Seventeen designs of a nanobody against a phage head-tail adaptor

The target is a phage head-tail adaptor from Corynebacterium, possibly one domain of it: MIFTERITILRARIVDGEYGGKEEDWTNPVEIPVTFPVSVQPVGSEETESAASHQVSDKWRVFSEPPNLIEELRPTDRVRVDTWGGIELDVAARPLHWRTEFLAHTECDLEVIRGARRN
The binder is a nanobody, numbered like the target sequentially along the chain shown, and its starting sequence was: QVQLVESGGGSVQAGGSLRLSCVASGDTFSIRIFGWFRQAPGKEREGVAALVLSVGYTYYADSVKGRFTVSLDNAKNTVYLQMNSLKPEDTALYYCAAITRYTDLGGIVEGFDYWGQGTQVTVSA

Computed backbone of the complex, before any changes:
């Protein structure tokens, strides 16, 4: 696996909603560049694919190059893949950090943004 | 539940080579990271090498870098530690260890949960 991609964490600002609650504002998100290379891979590249193995996956996973951790990444963030022309993905699950005695590594599931508020 | 069994230890002269094996059994699909550790008499246990399965990345302690190689045979659920150019200071009890997806405590994994019994490596001058 090769770590050649660059990503930026995108974080919505929290604003007062029209109906009195809090809501996410994506019009001018906070940008947090990840300062080390990562790998972004499609999920479902296993050889035991179903009868639908020809369908393009909309699920991805980001991997940090050890010993780096993507510590600032939150489940509610988006990830922009800067080396892919700025394609944006949602964080799909809580990031998983291995922080062991001599090894550190982050993995996180990502997915294509669907119907999300984009402001 | 994962079980790890090491083998391949023994005595060798300085400059020699040994290959350690660690056979994993049980819920082996849950394993995410294999590690090799060692403990010399009167010293703290130290990390030697690790293999991150998701990315195929290998990590080595500075003291063994360039001399030791970790590898995996998926078909046999066996991780190897190839030890070349052995030195007397490599003398230790060597342990295989594993991290599984079930050791996740709120998205952070801080230690190895499964350990083998160890195999002795002795390097004579």
């Amino acid at each position: 696996m090769i770590f050649t991609e660059r990503i930026t964490i995108l974080r919505a600002r929290i604003v007062d909603g029209e109906y009195g609650g809090k809501e996410e504002d994506w019009t001018n998100p906070v940008e947090i560049p990840v300062t080390f290379p990562v790998s972004v891979q499609p999920v479902g590249s296993e050889e035991t694919e179903s009868a639908a193995s020809h369908q393009v996956s909309d699920k991805w996973r980001v991997f940090s190059e050890p010993p780096n951790l993507i510590e600032e990444l939150r489940p509610t963030d988006r990830v922009r893949v800067d080396t892919w022309g700025g394609i944006e993905l949602d964080v799909a699950a809580r990031p998983l950090h291995w922080r062991t005695e001599f090894l550190a590594h982050t993995e996180c599931d990502l997915e294509v943004i669907r119907g999300a508020r984009r402001n | 539940q994962v079980q790890l069994v090491e083998s391949g230890g023994g005595s060798v002269q300085a400059g020699g080579s040994l290959r350690l094996s660690c056979v994993a059994s049980g819920d082996t699909f849950s394993i995410r990271i294999f590690g090799w550790f060692r403990q010399a008499p009167g010293k703290e246990r130290e990390g030697v090498a690790a293999l991150v399965l998701s990315v195929g990345y290998t990590y080595y302690a500075d003291s063994v870098k360039g001399r030791f190689t970790v590898s995996l045979d998926n078909a046999k659920n066996t991780v190897y530690l190839q030890m070349n150019s052995l030195k007397p200071e490599d003398t230790a009890l060597y342990y295989c260890a594993a991290i599984t997806r079930y050791t996740d405590l709120g998205g952070i994994v801080e230690g190895f949960d499964y350990w083998g019994q160890g195999t002795q490596v002795t390097v004579s001058a």
All structures here are computed models, and whether each change helped or hurt binding was likewise predicted by computation, never measured.

The first design carried Tyr57Lys/Gly106His/Gly107Glu. It was inferior to the parent sequence by the score, so the parent sequence stayed. Tyr57, in CDR2, had rested on the target's Phe3 and Pro66. In CDR3, Gly106 only grazed the target's Arg94, while Gly107 shared a backbone hydrogen bond with His97. The variant could not be placed reliably, so its new contacts are unknown. Putting a charged lysine where an aromatic ring had met nonpolar residues may have contributed, but the three changes were not separated.

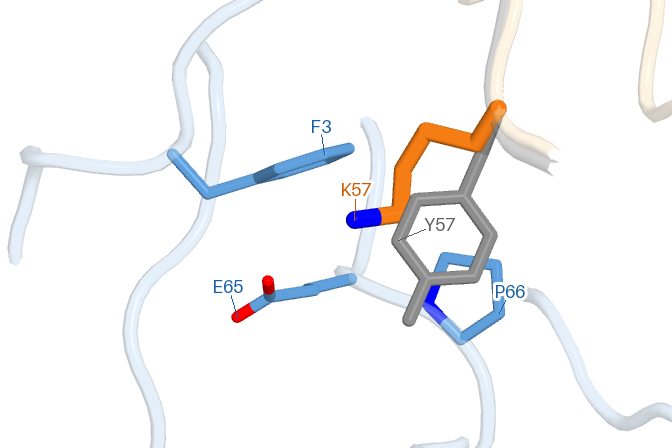
Tyr57Lys laid onto the earlier design's pose, with the old side chain in gray, the new one in orange and the target's Phe3, Glu65 and Pro66 in blue. The close-ups each come from a single predicted structure, whose polar contacts are dashed; the description keeps to bonds found in a majority of the models.

Tyr59Leu/Gly107Phe came next, and computed binding went down; the parent sequence was kept. In CDR2, the side chain of Tyr59 had made a hydrogen bond to the backbone of the target's Phe102 and lain against Phe102 and Leu103. Leucine is nonpolar and cannot make that hydrogen bond, a likely part of the loss. Phenylalanine replaced Gly107 beside His97, but with no trustworthy model of the variant, its effect there is open.

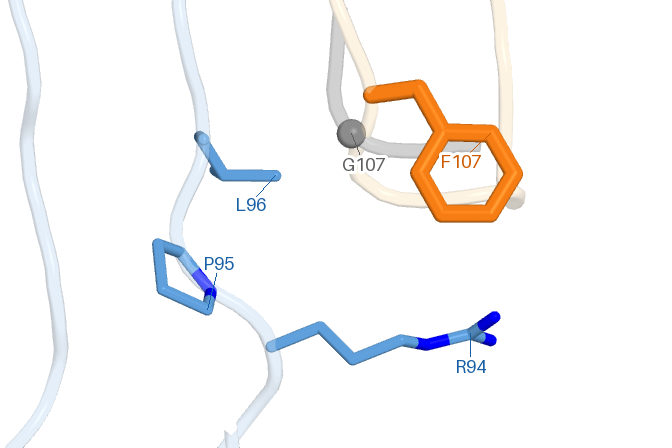
Gly107Phe, with the target's Arg94, Pro95 and Leu96.

The third design combined Val55Leu/Tyr59Leu/Gly107Leu. The set was predicted to be damaging, and the parent sequence was unchanged. Val55, in CDR2, had touched the target's Met1 and Phe63, and leucine keeps that nonpolar character. Tyr59Leu again removed the side chain that bonded to the backbone of Phe102, which may have weighed more. The variant's pose was too uncertain to show what became of either contact, or of the backbone bond between Gly107 and His97.

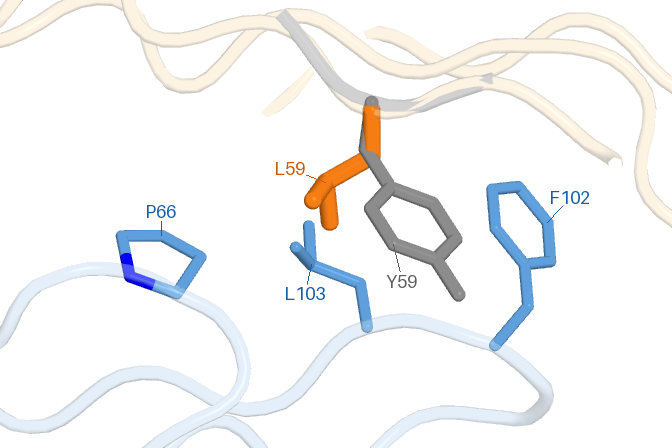
Tyr59Leu laid onto the earlier design's pose, with the target's Pro66, Phe102 and Leu103.

Gly107Thr/Ile108Tyr/Glu110Asp changed three nearby CDR3 residues. By the score the design was inferior, and it was not carried forward. Gly107 had paired through its backbone with the target's His97. Ile108 had only light contact with His97 and Arg99, and Glu110 with Arg99 and Thr100. Glu110Asp kept the negative charge but shortened the side chain. No dependable pose was obtained, so the contacts do not say which change was at fault.

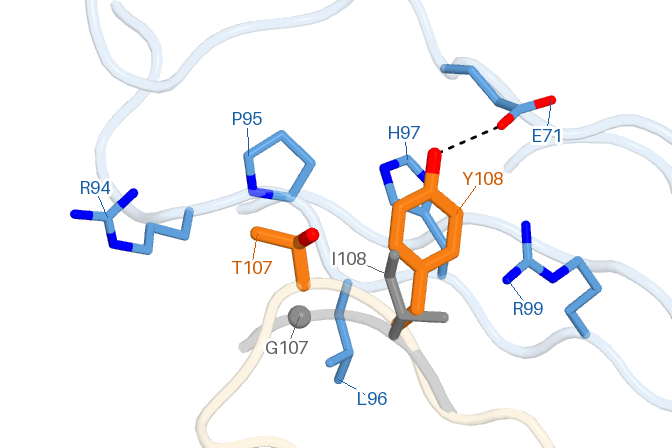
Gly107Thr and Ile108Tyr, with the target's Glu71, Arg94, Pro95, Leu96, His97 and Arg99.

With Tyr59Gly/Gly107Lys/Phe112Ser, computed binding fell, and the parent sequence remained in place. Tyr59 had contributed both its ring and a hydrogen bond at the target's Phe102, and Phe112, in CDR3, had rested on Thr100. Glycine has no side chain and serine only a small polar one, so lost contact area is a reasonable explanation. It remains an inference, because the variant's own contacts could not be modelled with confidence.

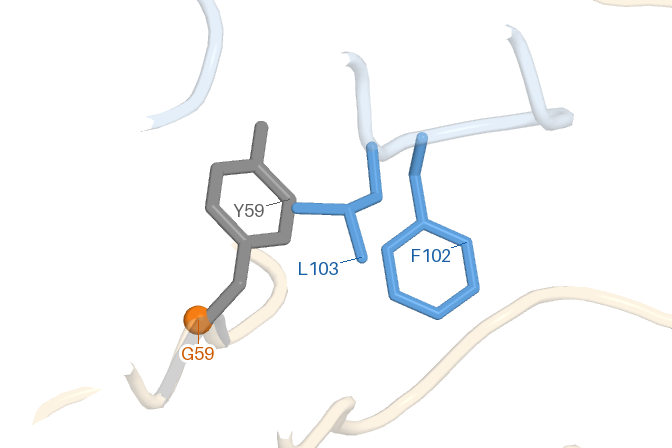
Tyr59Gly laid onto the earlier design's pose, with the target's Phe102 and Leu103.

Ser54Asp/Tyr59Leu/Asp104Trp altered two CDR2 residues and one in CDR3. The combination was predicted to be damaging and was set aside. This variant did give a usable model. Asp54 gained a salt bridge with the target's Arg61 but gave up serine's hydrogen bond to Glu107 and its contact with Phe63. Trp104 settled on Leu96. Leu59 still met Leu103 but lost Phe102, including the hydrogen bond to its backbone. Arg32 and Ile33, in CDR1, also lost contacts with Trp98 and Leu103 respectively. The new contacts apparently did not compensate for those lost.

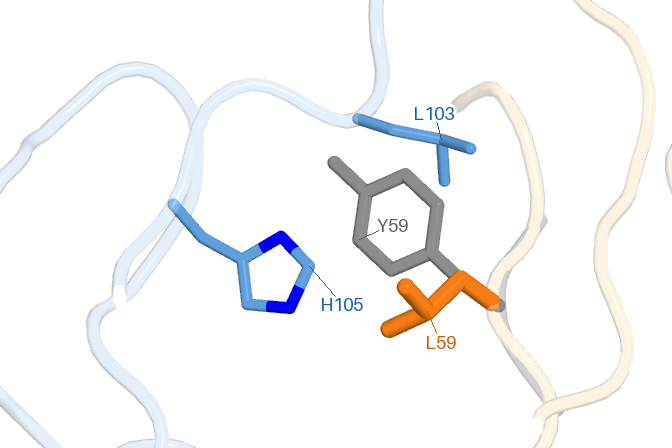
Tyr59Leu, with the old binder laid onto the new pose and the target's Leu103 and His105.

The seventh design introduced Phe29Ser/Val52Ile/Phe112Trp. It was far superior by the score and became the new parent sequence. Residue 29, in CDR1, had no steady target contact before or after. In CDR2, the larger Ile52 sat more firmly against the target's Leu103 and His105. Trp112 made side-chain hydrogen bonds to Thr100 and to the backbone of Glu101, and the binder's Arg45, in the framework, formed a salt bridge with Glu101. Trp112's ability to combine an aromatic surface with hydrogen bonding probably helped, though the three changes were tested only together.

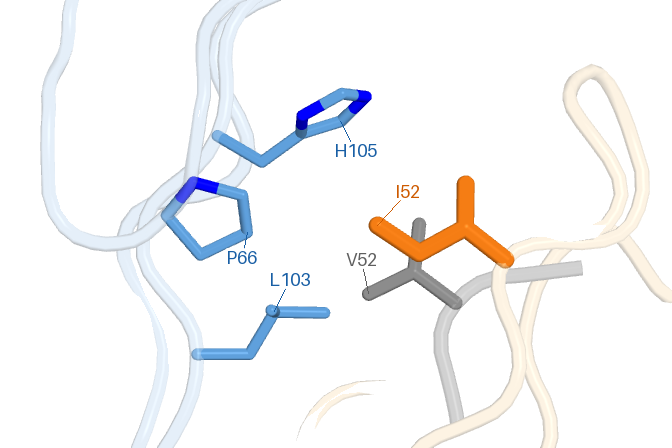
Val52Ile, with the target's Pro66, Leu103 and His105.

Gly111Asp/Trp112Tyr was tried on this new parent sequence. Computed binding went down by a large margin, so the parent sequence held. Asp111 made a side-chain hydrogen bond to the backbone of the target's Glu101, but placed a negative charge close to that residue's own. Tyr112 lay against Glu101 without the two hydrogen bonds that Trp112 had made. Charge repulsion may have contributed, but the design cannot separate it from the loss of tryptophan.

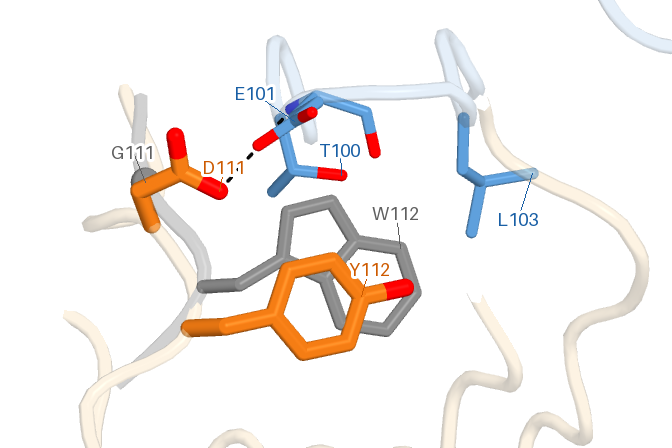
Trp112Tyr and Gly111Asp, with the target's Thr100, Glu101 and Leu103.

Val55Asp/Gly107Val was predicted to be strongly damaging, and neither change was retained. Asp55 still touched the target's Met1 and Phe63 and gained a hydrogen bond to His105, but lost Ile2. Val107 no longer shared the backbone hydrogen bond with His97 that Gly107 had made. A charged side chain suits a nonpolar patch poorly, which may explain part of the drop; the lost backbone bond is an equally open possibility.

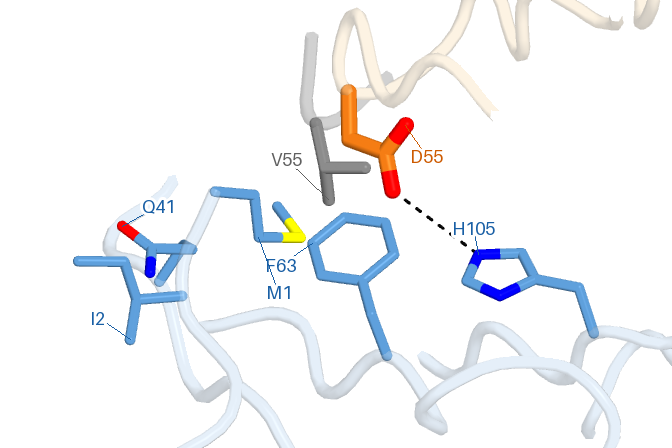
Val55Asp, with the target's Met1, Ile2, Gln41, Phe63 and His105.

In Ile99Tyr/Gly107Lys, both changes fell in CDR3. The design was far inferior by the score, and the parent sequence was retained. Tyr99 kept the contact with the target's Trp98 and added Thr100, so its direct contacts do not account for the result. Lys107 lost the backbone bond to His97. Away from the changes, Ser54 lost Phe63, and Val55 and Tyr57 lost Ile2. The missing backbone bond is a plausible factor, not a proven one.

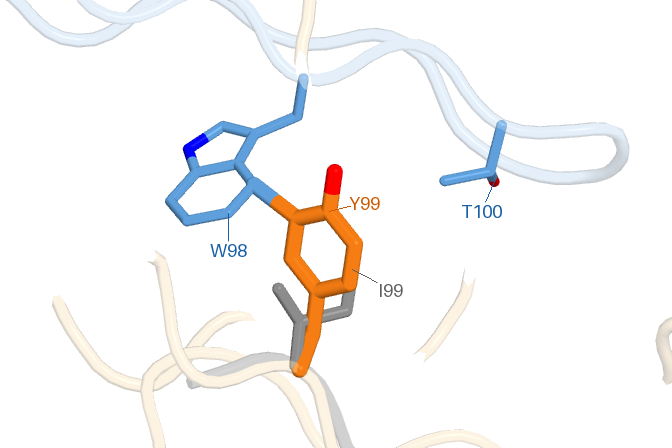
Ile99Tyr, with the target's Trp98 and Thr100.

Tyr57Trp/Val109Trp put a tryptophan in CDR2 and another in CDR3. Computed binding declined, and the parent sequence carried on. Trp57 held Phe3 and Pro66 on the target and added Met1 and His105, though it lost Ile2. At position 109, valine had shared backbone hydrogen bonds with His97 and Arg99 and touched Trp98; Trp109 kept only glancing contact with Arg99 and Thr100. The bulk at 109 may have disturbed that pairing, but the changes were not tested apart.

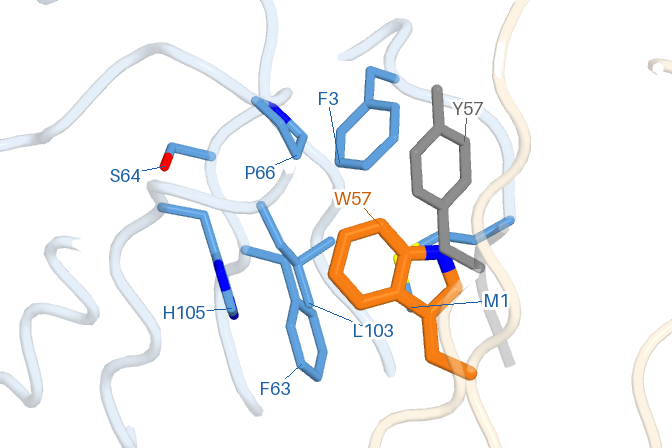
Tyr57Trp, with the target's Met1, Phe3, Phe63, Ser64, Pro66, Leu103 and His105.

Gly107Thr/Gly111Lys was predicted to be tolerated, with computed binding about level with the parent sequence, which was therefore kept. Thr107 preserved the backbone hydrogen bond with the target's His97 and added contact with Arg94. Lys111, like the glycine before it, only brushed Thr100. With the main bond intact and little else altered, a neutral result is understandable.

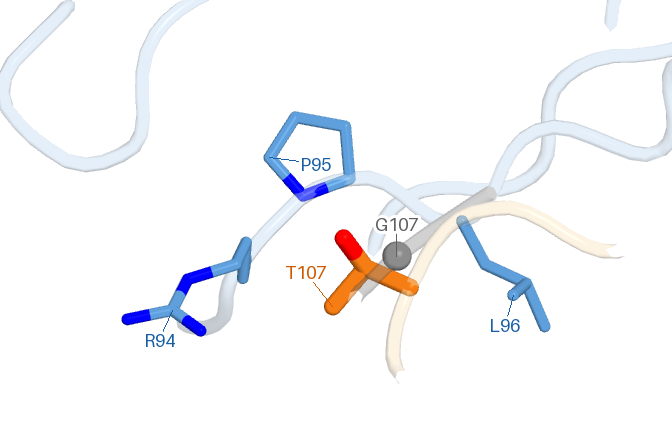
Gly107Thr, with the target's Arg94, Pro95 and Leu96.

Arg32Lys/Gly107Met paired a CDR1 change with one in CDR3. It was inferior by the score and went no further. Lys32 stayed against the target's Trp98, and Met107 kept the backbone bond to His97 while adding Arg94. The losses lay elsewhere: Ser54 left Phe63, and Val55 and Tyr57 left Ile2. Contacts at the changed positions do not explain the result.

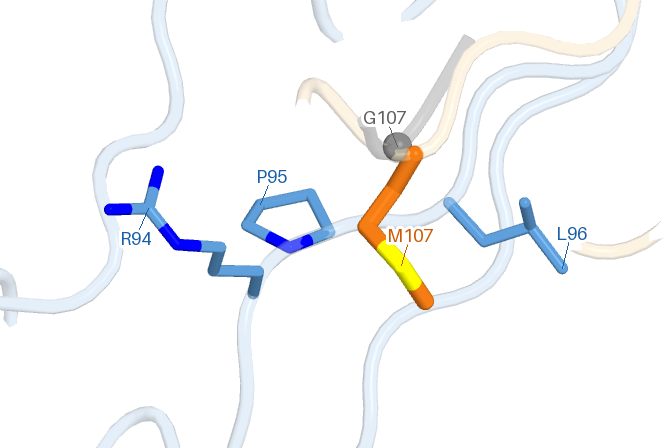
Gly107Met, with the target's Arg94, Pro95 and Leu96.

Val55Leu/Glu110Lys was predicted to be advantageous, and both changes entered the parent sequence. Leu55 exchanged the target's Ile2 for Phe3 while holding Phe63. Lys110 remained in light contact with Arg99 and Thr100 and came near Glu101. The longer nonpolar side chain at 55 fits its greasy surroundings, and this may be part of the gain. Lysine's share is less clear, since it lies near both a positive and a negative target residue.

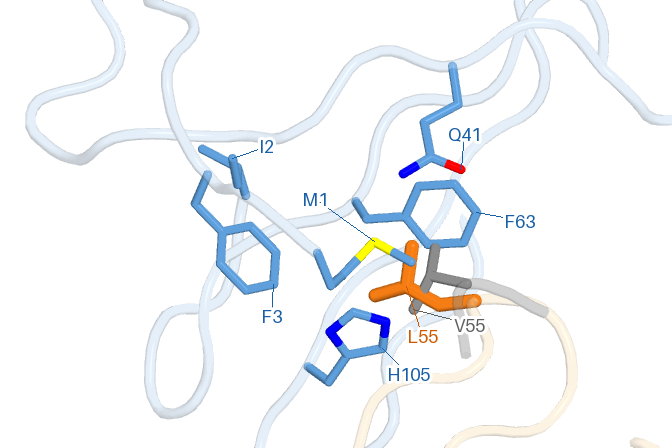
Val55Leu, with the target's Met1, Ile2, Phe3, Gln41, Phe63 and His105.

Tyr57Ile/Tyr102Arg/Gly111Phe left computed binding essentially unchanged, and the parent sequence was not replaced. Ile57 kept the target's Phe3 and Pro66 and added Phe63. Arg102, in CDR3, held Leu96 but released Trp98, and Phe111 touched Thr100 only lightly. Isoleucine's nonpolar character probably let it stand in for tyrosine here, although small gains and losses among the three could also have cancelled out.

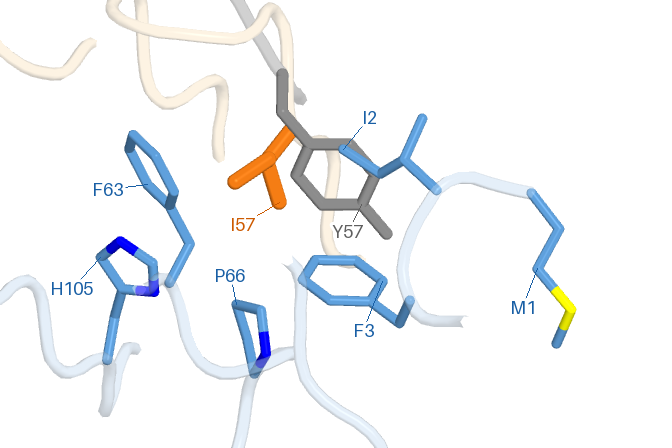
Tyr57Ile, with the target's Met1, Ile2, Phe3, Phe63, Pro66 and His105.

Ile52Leu/Leu55Tyr/Gly107Asp was far inferior by the score, leaving the parent sequence as it was. Leu52 kept the target's Leu103 and His105, while Tyr55 kept Phe63 but lost Phe3. Asp107 formed a salt bridge with Arg99. Backbone pairing with His97 moved to Gly106 and Ile108, and Val109 lost its backbone bonds to His97 and Arg99 as well as its contact with Trp98. The added salt bridge evidently did not offset the other effects, but no single change can be blamed.

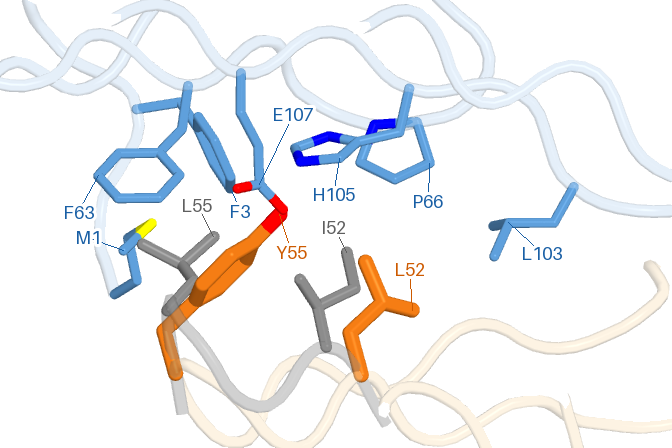
Leu55Tyr and Ile52Leu, with the target's Met1, Phe3, Phe63, Pro66, Leu103, His105 and Glu107.

Ile99Leu/Tyr102Pro was superior by the score and was carried forward. Leu99 kept the target's Trp98 and Thr100, and Pro102 kept Leu96 and Trp98. The difference lay in the backbone pairing: Thr103 now bonded to His97 through both its backbone and its side chain, and the backbone of Arg101 bonded to Trp98, while Gly107 and Val109 gave up their bonds to His97. Proline's restricted backbone may have favored this arrangement, though the model does not prove it.

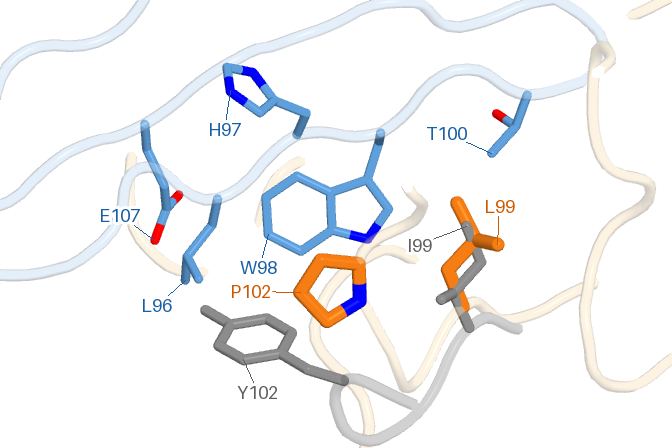
Ile99Leu and Tyr102Pro, with the target's Leu96, His97, Trp98, Thr100 and Glu107.

That was the last design tried, and it is the best overall, predicted to be far superior to the start. It carries Phe29Ser/Val52Ile/Val55Leu/Ile99Leu/Tyr102Pro/Glu110Lys/Phe112Trp: QVQLVESGGGSVQAGGSLRLSCVASGDTSSIRIFGWFRQAPGKEREGVAALILSLGYTYYADSVKGRFTVSLDNAKNTVYLQMNSLKPEDTALYYCAALTRPTDLGGIVKGWDYWGQGTQVTVSA

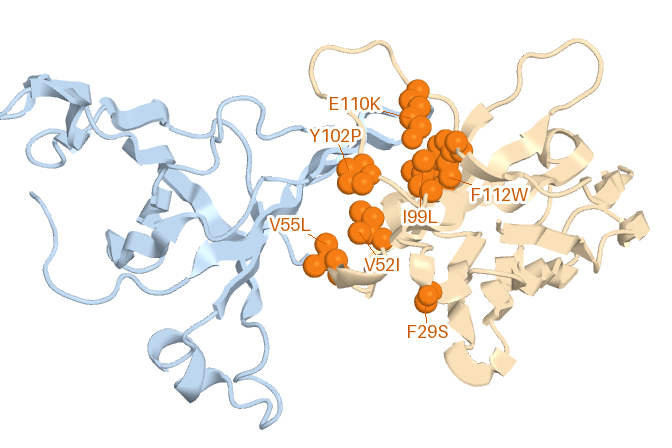
The whole final complex, with the target in pale blue, the binder in pale orange and the side chains that differ from the start as orange spheres.

The predictions favor a binder that meets this target with nonpolar and aromatic side chains, backed by hydrogen bonds along the strand around His97. Position 55 faces Ile2, Phe3 and Phe63 and suits a medium-sized nonpolar residue; aspartate and tyrosine there appeared only in much poorer designs. Position 57 wants a nonpolar or aromatic side chain, with tyrosine kept and isoleucine tolerated. Tyrosine is the safest choice at 59, where leucine and glycine always accompanied losses. At 52, isoleucine reaches Leu103 and His105, and at 99, leucine or isoleucine covers Trp98.

Tryptophan at 112 is favored for its hydrogen bonds at Thr100 and Glu101, and Arg45 adds a matching positive charge opposite Glu101. A negative charge at 111 is best avoided, while lysine and phenylalanine there were tolerated. Position 107 is best left as glycine: threonine was tolerated once, and every other replacement appeared only in weaker predicted designs. Its own bond to His97 is not indispensable, however, since Thr103 supplies that pairing in the final model. Because every design combined changes, these are preferences to test one at a time, not settled rules.